# Designing a minibinder against a Polaribacter MORN repeat protein

An exposed β-strand poses a mixed chemical problem. Its backbone offers hydrogen bonds to a partner strand, while its side chains, here lysines interspersed with aromatic and aliphatic groups, present both charge and oily surface. The target is a MORN repeat protein from Polaribacter, and the binder is a 79-residue miniprotein. All structures and binding effects described here are computed, not measured.

Target sequence: MNFKIISPLLFLLFISFASQAQSKVYFDANWNVVTKEKAVYYRTIATEKSKKQWIIDYYISGKKAQEANYIKGKPDGKFLMYYDSGELKSIGFYEDGLREGVWKTYDKNGKIIKKGKYKNGEKVGVWKTFYKNL

Starting binder: EELDPNDPMIVFVYYRDKDGKKQRRKFKVPKKASDDYIDDEIKKKLPEAVDGEILLVITYDNPDYTPTDEDVEDFDFDF

Residues cited with numbers above 100 belong to the target, and the rest to the binder. Initially, the binder's third strand pairs with target Trp127, Thr129 and Tyr131, while binder Asp35, Glu53 and Asp71 form salt bridges with target lysines. Each trial modifies the best design so far, called the incumbent, and is compared with it.

## Trial 1

Q: On the pairing strand, Glu53 forms a salt bridge with target Lys132, and Leu56 lies against Lys128 and Phe130. In the following loop, Asp61 touches Val124 and hydrogen-bonds to Gly125. Is the variant with p.Glu53Asp, p.Leu56Val and p.Asp61Asn predicted to bind worse?

A: Yes, it is predicted to be worse. Asp53 loses the bridge, Val56 reaches only Phe130, and Asn61 bonds to the Lys123 backbone instead. Shorter side chains at 53 and 56 may lack the necessary reach.

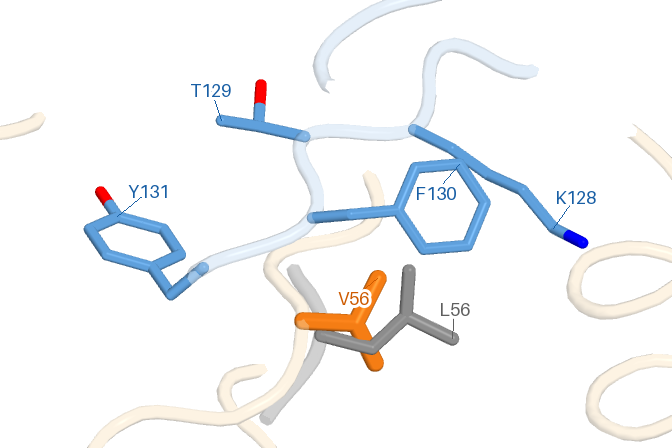
Binder p.Leu56Val near target Lys128 and Phe130, with the old side chain gray, the new one orange and target residues blue. Each close-up shows one of several predicted models, with close polar atoms joined by dashes; only those that persist from model to model count as bonds in the text.

## Trial 2

Q: Lys44, in the first helix, has no lasting target contact, while loop residue Phe75 rests on Phe130. Statement: p.Lys44Glu with p.Phe75Met would impair recognition. True?

A: Not true; predicted recognition improves, and this becomes the incumbent. Neither new residue holds a contact, so contacts do not explain the gain. Extra negative charge might suit this lysine-rich site.

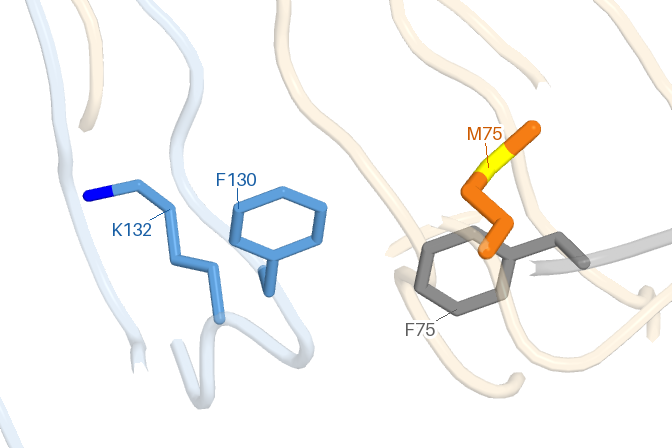
Binder p.Phe75Met with target Phe130 and Lys132.

## Trial 3

Q: Tyr60 ends the strand against Gly125 and Val126, Asp61 meets Val124 and Gly125, and Asn62 has no stable partner. Does the variant with p.Tyr60Leu, p.Asp61Tyr and p.Asn62Asp gain or lose affinity?

A: It gains predicted affinity, and all three substitutions carry forward. Tyr61 lies against Lys123, Val124 and Trp127 and pairs backbones with Gly125. Leu60 keeps Val126, Asp62 grazes Gly125, and Asp71 regains its bridge to Lys128. The new ring's broad packing plausibly helps, although it is not tested alone.

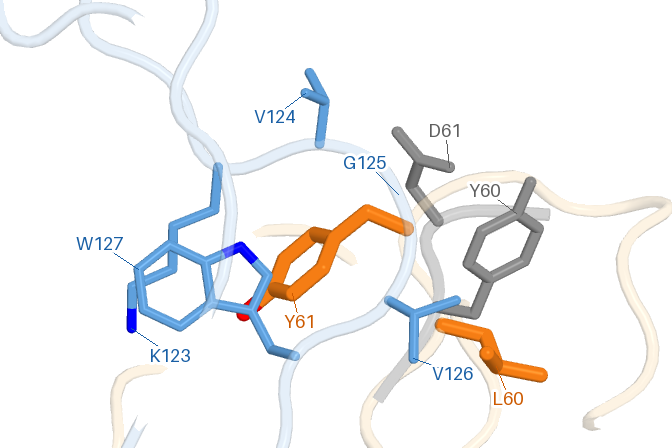
Binder p.Asp61Tyr and p.Tyr60Leu beside target Lys123 through Trp127.

## Trial 4

Q: Strand residues Leu55 and Val57 pair with the backbones of Tyr131 and Thr129, and now pack against Tyr131 and Lys132, respectively. Is p.Leu55Tyr with p.Val57Ser positive, negative or null for affinity?

A: Null, most likely, in the prediction, so the incumbent stays. The backbone bonds and Tyr131 packing survive, but Ser57 leaves Lys132. The binder shifts, and new strand contacts may offset those its first helix loses with Lys132 and Leu134.

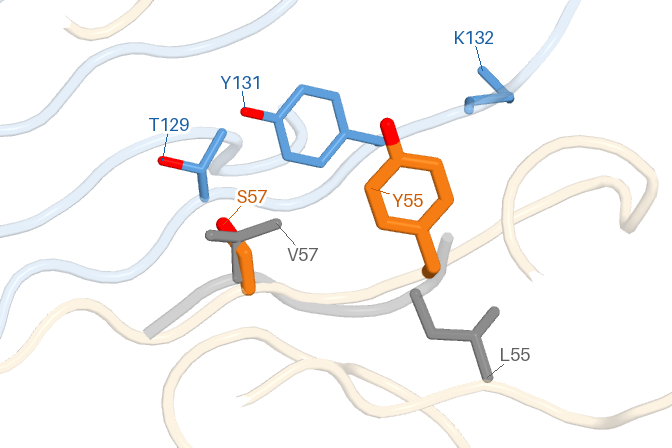
Binder p.Val57Ser and p.Leu55Tyr with target Thr129, Tyr131 and Lys132.

## Trial 5

Q: Leu55 touches Tyr131, and Tyr61 covers Lys123, Val124 and Trp127. With p.Leu55Met and p.Tyr61Glu, does the binder become less sticky toward the target?

A: Yes, far less sticky, as modelled. Both positions keep their backbone bonds, but Met55 stops packing against Tyr131 and Glu61 leaves Lys123 and Trp127. Backbone pairing apparently needs support from side chains.

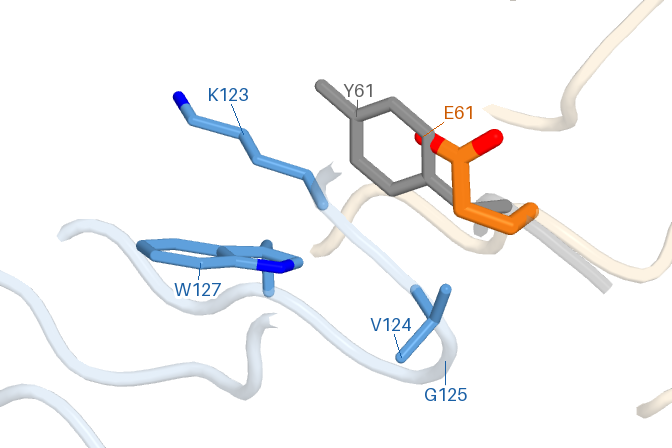
Binder p.Tyr61Glu near target Lys123, Val124 and Trp127.

## Trial 6

Q: In the first helix, Asp39 bridges to Lys132 and touches Leu134. Leu55 meets Tyr131, and loop residue Asp74 brushes Phe130 and Tyr131. Is the variant with p.Asp39Met, p.Leu55Lys and p.Asp74Tyr worse at binding than the incumbent?

A: Yes, computed binding is worse. Met39 trades its partners for Tyr131, Lys55 keeps only its backbone bond, and Tyr74 makes no lasting contact. Removing acids while adding a lysine probably suits this positive surface poorly.

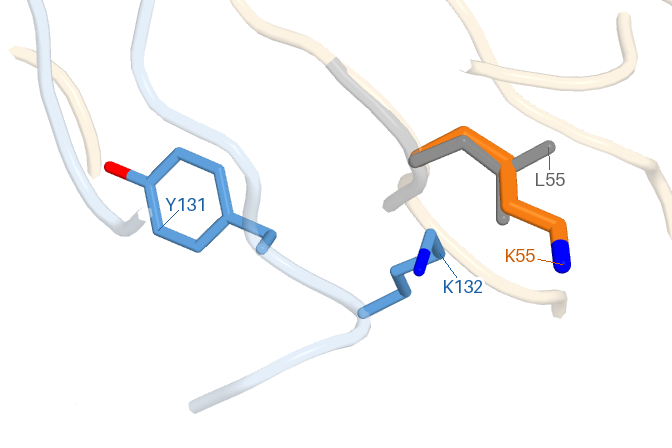
Binder p.Leu55Lys beside target Tyr131 and Lys132.

## Trial 7

Q: Strand residue Ile54 pairs with Lys132 and nestles against it and Leu134, while Leu56 spans Lys128 and Phe130. Statement: p.Ile54Tyr with p.Leu56Val would impair recognition. True?

A: True, predicted recognition is impaired. The binder shifts, with Tyr54 pairing with Tyr131 and Val56 with Thr129, and both pack against Tyr131. The altered side chains may favor a different strand alignment, at the expense of helix contacts with Leu134.

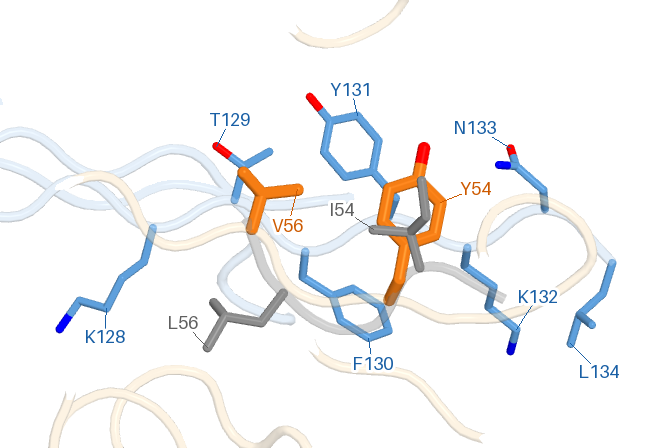
Binder p.Ile54Tyr and p.Leu56Val along target Lys128 through Leu134.

## Trial 8

Q: Ile54 sits against Lys132 and Leu134, and Tyr61 against Lys123, Val124 and Trp127. Does the variant with p.Ile54Lys and p.Tyr61Phe gain or lose affinity?

A: It loses a great deal of predicted affinity. Phe61 preserves the tyrosine's contacts, whereas Lys54 loses its backbone bond and only skims Tyr131 and Lys132. A positive charge beside Lys132 is the likelier cause, though the missing hydroxyl could also matter.

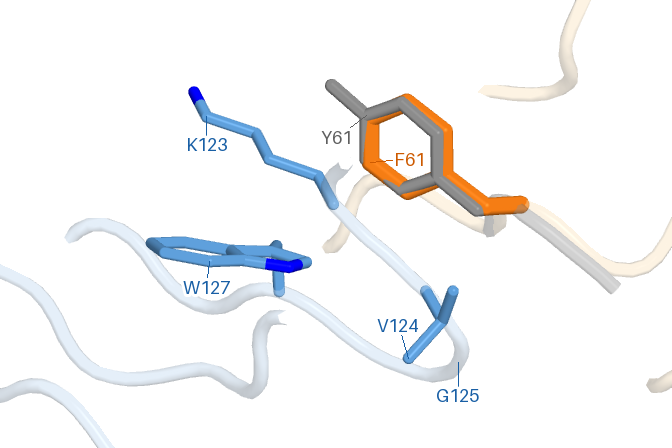
Binder p.Tyr61Phe with target Lys123, Val124 and Trp127.

## Trial 9

Q: Leu56 contacts Lys128 and Phe130 from mid-strand, and Tyr61 occupies the patch around Trp127. How does p.Leu56Pro with p.Tyr61Glu rate for affinity: positive, negative or null?

A: Strongly negative, according to the prediction. No reliable bound arrangement emerges, so new contacts cannot be assigned. Proline fits β-strands poorly and may distort the pairing, while glutamate removes the aromatic surface.

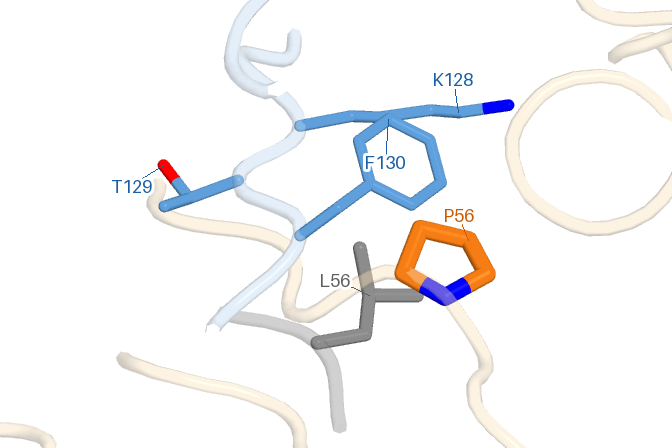
Binder p.Leu56Pro with target Lys128, Thr129 and Phe130.

## Trial 10

Q: Loop residues Pro63 and Met75, and Glu73 in the third helix, lack stable target contacts. With p.Pro63Val, p.Glu73Lys and p.Met75Phe, does the binder become less sticky?

A: No, it is predicted to be stickier, and it becomes the incumbent. Val63 touches Gly125, the restored Phe75 meets Phe130 and Tyr131, and Lys73 stays unengaged. Added nonpolar packing may outweigh the loss of a backbone hydrogen bond between Asp71 and Lys128. Since trial 2 improves while removing Phe75, that ring's own value remains uncertain.

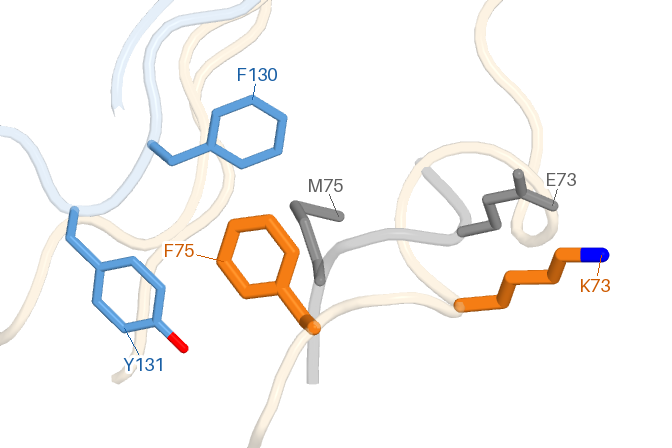
Binder p.Met75Phe and p.Glu73Lys with target Phe130 and Tyr131.

## Trial 11

Q: Loop residue Lys32 forms a salt bridge with Glu122, and Tyr61 rests on Lys123, Val124 and Trp127. Is the variant with p.Lys32Arg and p.Tyr61Asn worse at binding than the incumbent?

A: Yes, modelled binding is far worse. Arg32 keeps its bridge, but Asn61 only hydrogen-bonds to the Lys123 backbone, and Asp71 loses its bridge to Lys128. Losing the ring seems the likeliest explanation.

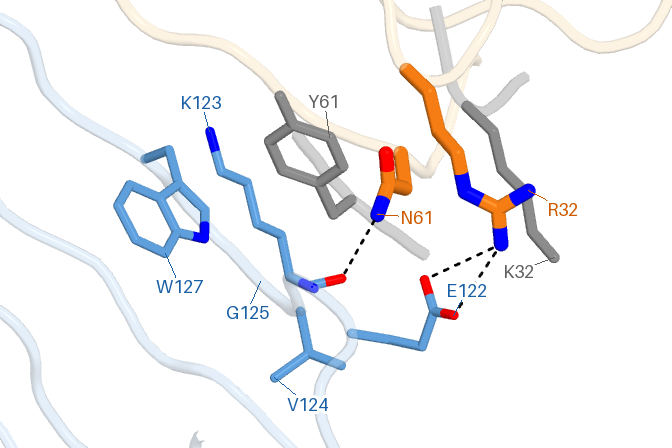
Binder p.Tyr61Asn and p.Lys32Arg near target Glu122, Lys123 and Trp127.

## Trial 12

Q: Leu55 leans on Tyr131, and Asp71 bridges from the third helix to Lys128. Statement: p.Leu55Met with p.Asp71Asn would impair recognition. True?

A: True, recognition is expected to suffer. Met55 retains only backbone pairing, neutral Asn71 releases Lys128, and Asp39 loses Lys132 and Leu134. Both reduced packing and lost charge pairing could contribute.

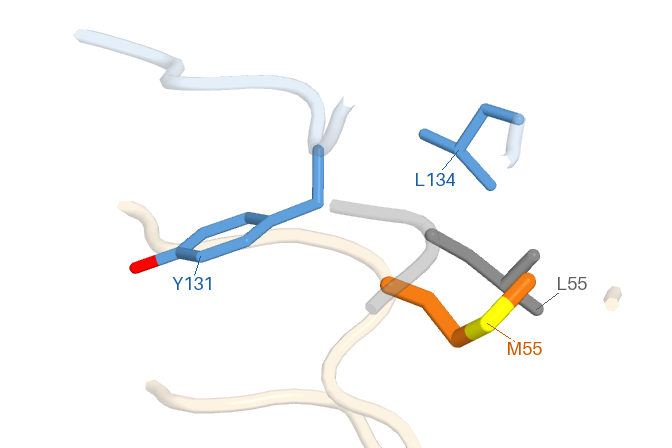
Binder p.Leu55Met with target Tyr131 and Leu134.

## Trial 13

Q: Val50, in the second helix, touches Leu134. Val57 pairs with Thr129 and contacts Lys132, while loop residue Asp76 has no regular partner. Does the variant with p.Val50Gly, p.Val57Met and p.Asp76Leu gain or lose affinity?

A: It loses predicted affinity. Gly50 and Leu76 make no lasting contact, and Met57 keeps its backbone bond but packs against Thr129 instead. Asp39 also releases Lys132 and Leu134, suggesting that the cluster around Leu134 loosens.

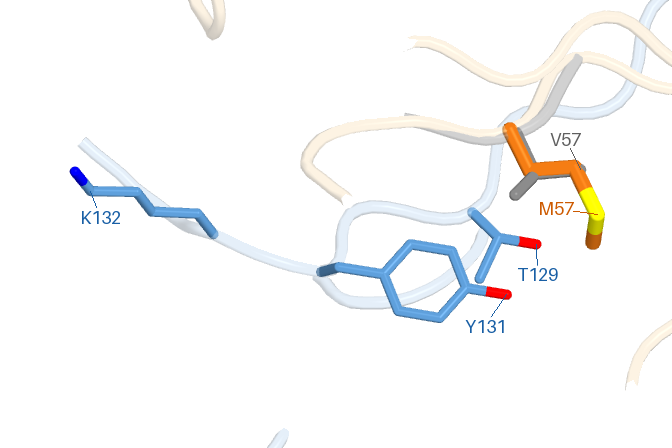
Binder p.Val57Met beside target Thr129, Tyr131 and Lys132.

## Trial 14

Q: In the first helix, Asp35 bridges to Lys114 and Lys123, and Lys43 touches Leu134. Leu56 meets Lys128 and Phe130. Is the combination of p.Asp35Tyr, p.Lys43Phe and p.Leu56Gln positive, negative or null for affinity?

A: Negative, by a wide predicted margin. The binder cannot be placed with confidence, so contacts offer no explanation. Removing an acid near lysines and making a packing position polar are both plausible costs.

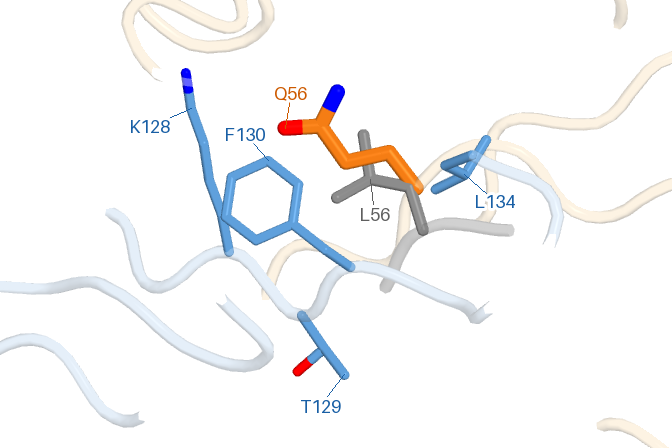
Binder p.Leu56Gln with target Lys128, Phe130 and Leu134.

## Trial 15

Q: Asp39 engages Lys132 and Leu134, Leu60 touches Val126, and Tyr61 covers the Trp127 patch. With p.Asp39Glu, p.Leu60Phe and p.Tyr61Asn, does the binder become less sticky?

A: Yes, much less sticky, as computed. Glu39 merely grazes Tyr131, Phe60 meets Gly125 and Val126, and Asn61 bonds only to the Lys123 backbone. The binder shifts, and Ile42, Lys43 and Val50 leave Leu134, so both ends of the interface probably suffer.

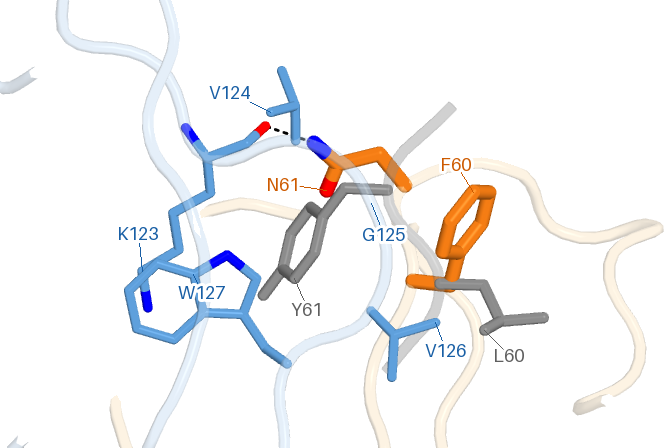
Binder p.Tyr61Asn and p.Leu60Phe along target Lys123 through Trp127.

## Trial 16

Q: Strand residue Ile58 lightly brushes Val126, Trp127 and Lys128, Leu60 contacts Val126, and Asp76 is unengaged. Is the variant with p.Ile58Thr, p.Leu60Met and p.Asp76Glu worse at binding?

A: Yes, predicted binding is far worse. Thr58 and Met60 both touch Val126, Glu76 remains unengaged, and Asp71 stops packing against Lys128. These modest changes do not explain so large a loss.

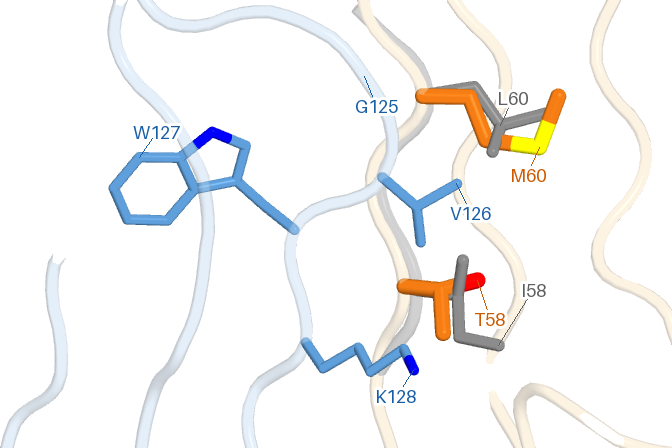
Binder p.Ile58Thr and p.Leu60Met beside target Gly125 through Lys128.

## Trial 17

Q: Leu55 contacts Tyr131, Leu56 contacts Lys128 and Phe130, and Tyr61 lies on the Trp127 patch. Statement: p.Leu55Met, p.Leu56His and p.Tyr61Asp together would impair recognition. True?

A: True, predicted recognition is severely impaired, and no dependable complex emerges to show why. Polar replacements at 56 and 61 may remove too much nonpolar packing.

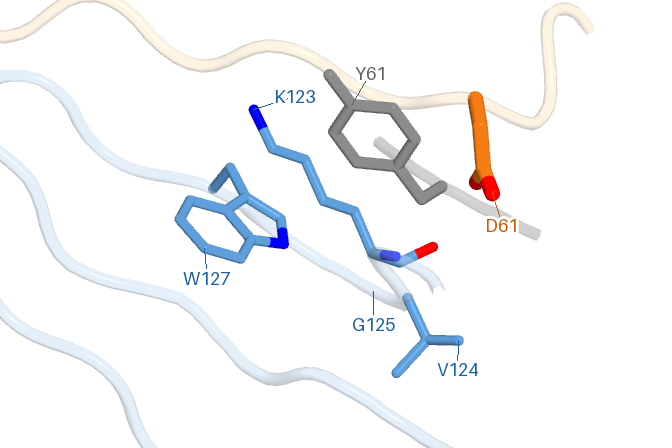
Binder p.Tyr61Asp with target Lys123, Val124 and Trp127.

## What this target wants from a binder

The best design comes from trial 10 and is predicted to bind far better than the start, with a confidently modelled interface. It carries p.Lys44Glu, p.Tyr60Leu, p.Asp61Tyr, p.Asn62Asp, p.Pro63Val and p.Glu73Lys, with Phe75 restored.

Final binder: EELDPNDPMIVFVYYRDKDGKKQRRKFKVPKKASDDYIDDEIKEKLPEAVDGEILLVITLYDVDYTPTDEDVKDFDFDF

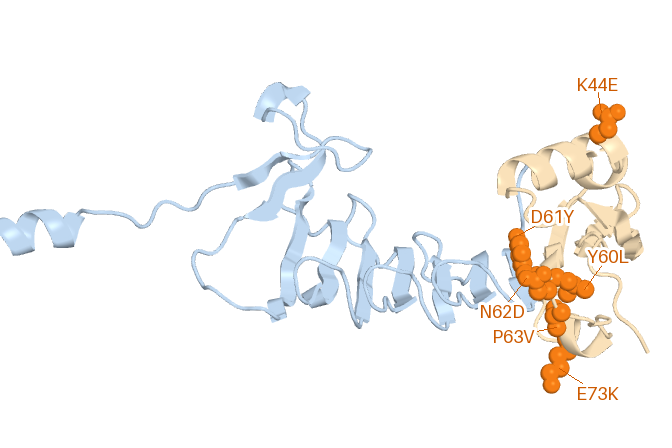
The final complex, with the target pale blue, the binder pale orange and side chains that differ from the start as orange spheres.

Because every trial combines substitutions, preferences at single positions are inferences. The predictions favor backbone pairing through binder positions 54, 55, 57, 59 and 61, supported by largely nonpolar side chains. Tyrosine at 61 covers target Lys123, Val124 and Trp127, leucine at 56 spans Lys128 and Phe130, and isoleucine at 54 meets Lys132 and Leu134. Position 55 appears to need packing against Tyr131, which leucine or tyrosine supplies.

Around this strand, the predictions favor acids at binder positions 35, 39 and 71 facing target lysines, and retain a basic residue at 32 facing Glu122. Binder Ile42, Lys43 and Val50 surround target Leu134, while Leu60, Val63, Tyr65 and Phe75 extend the packing.

The predictions disfavor designs that replace Tyr61 with an acid or amide, make position 56 shorter, polar or proline, put lysine at 54 or 55, or remove the bridging acids. Even substitutions that preserve backbone pairing can lower predicted affinity when the surrounding packing is lost.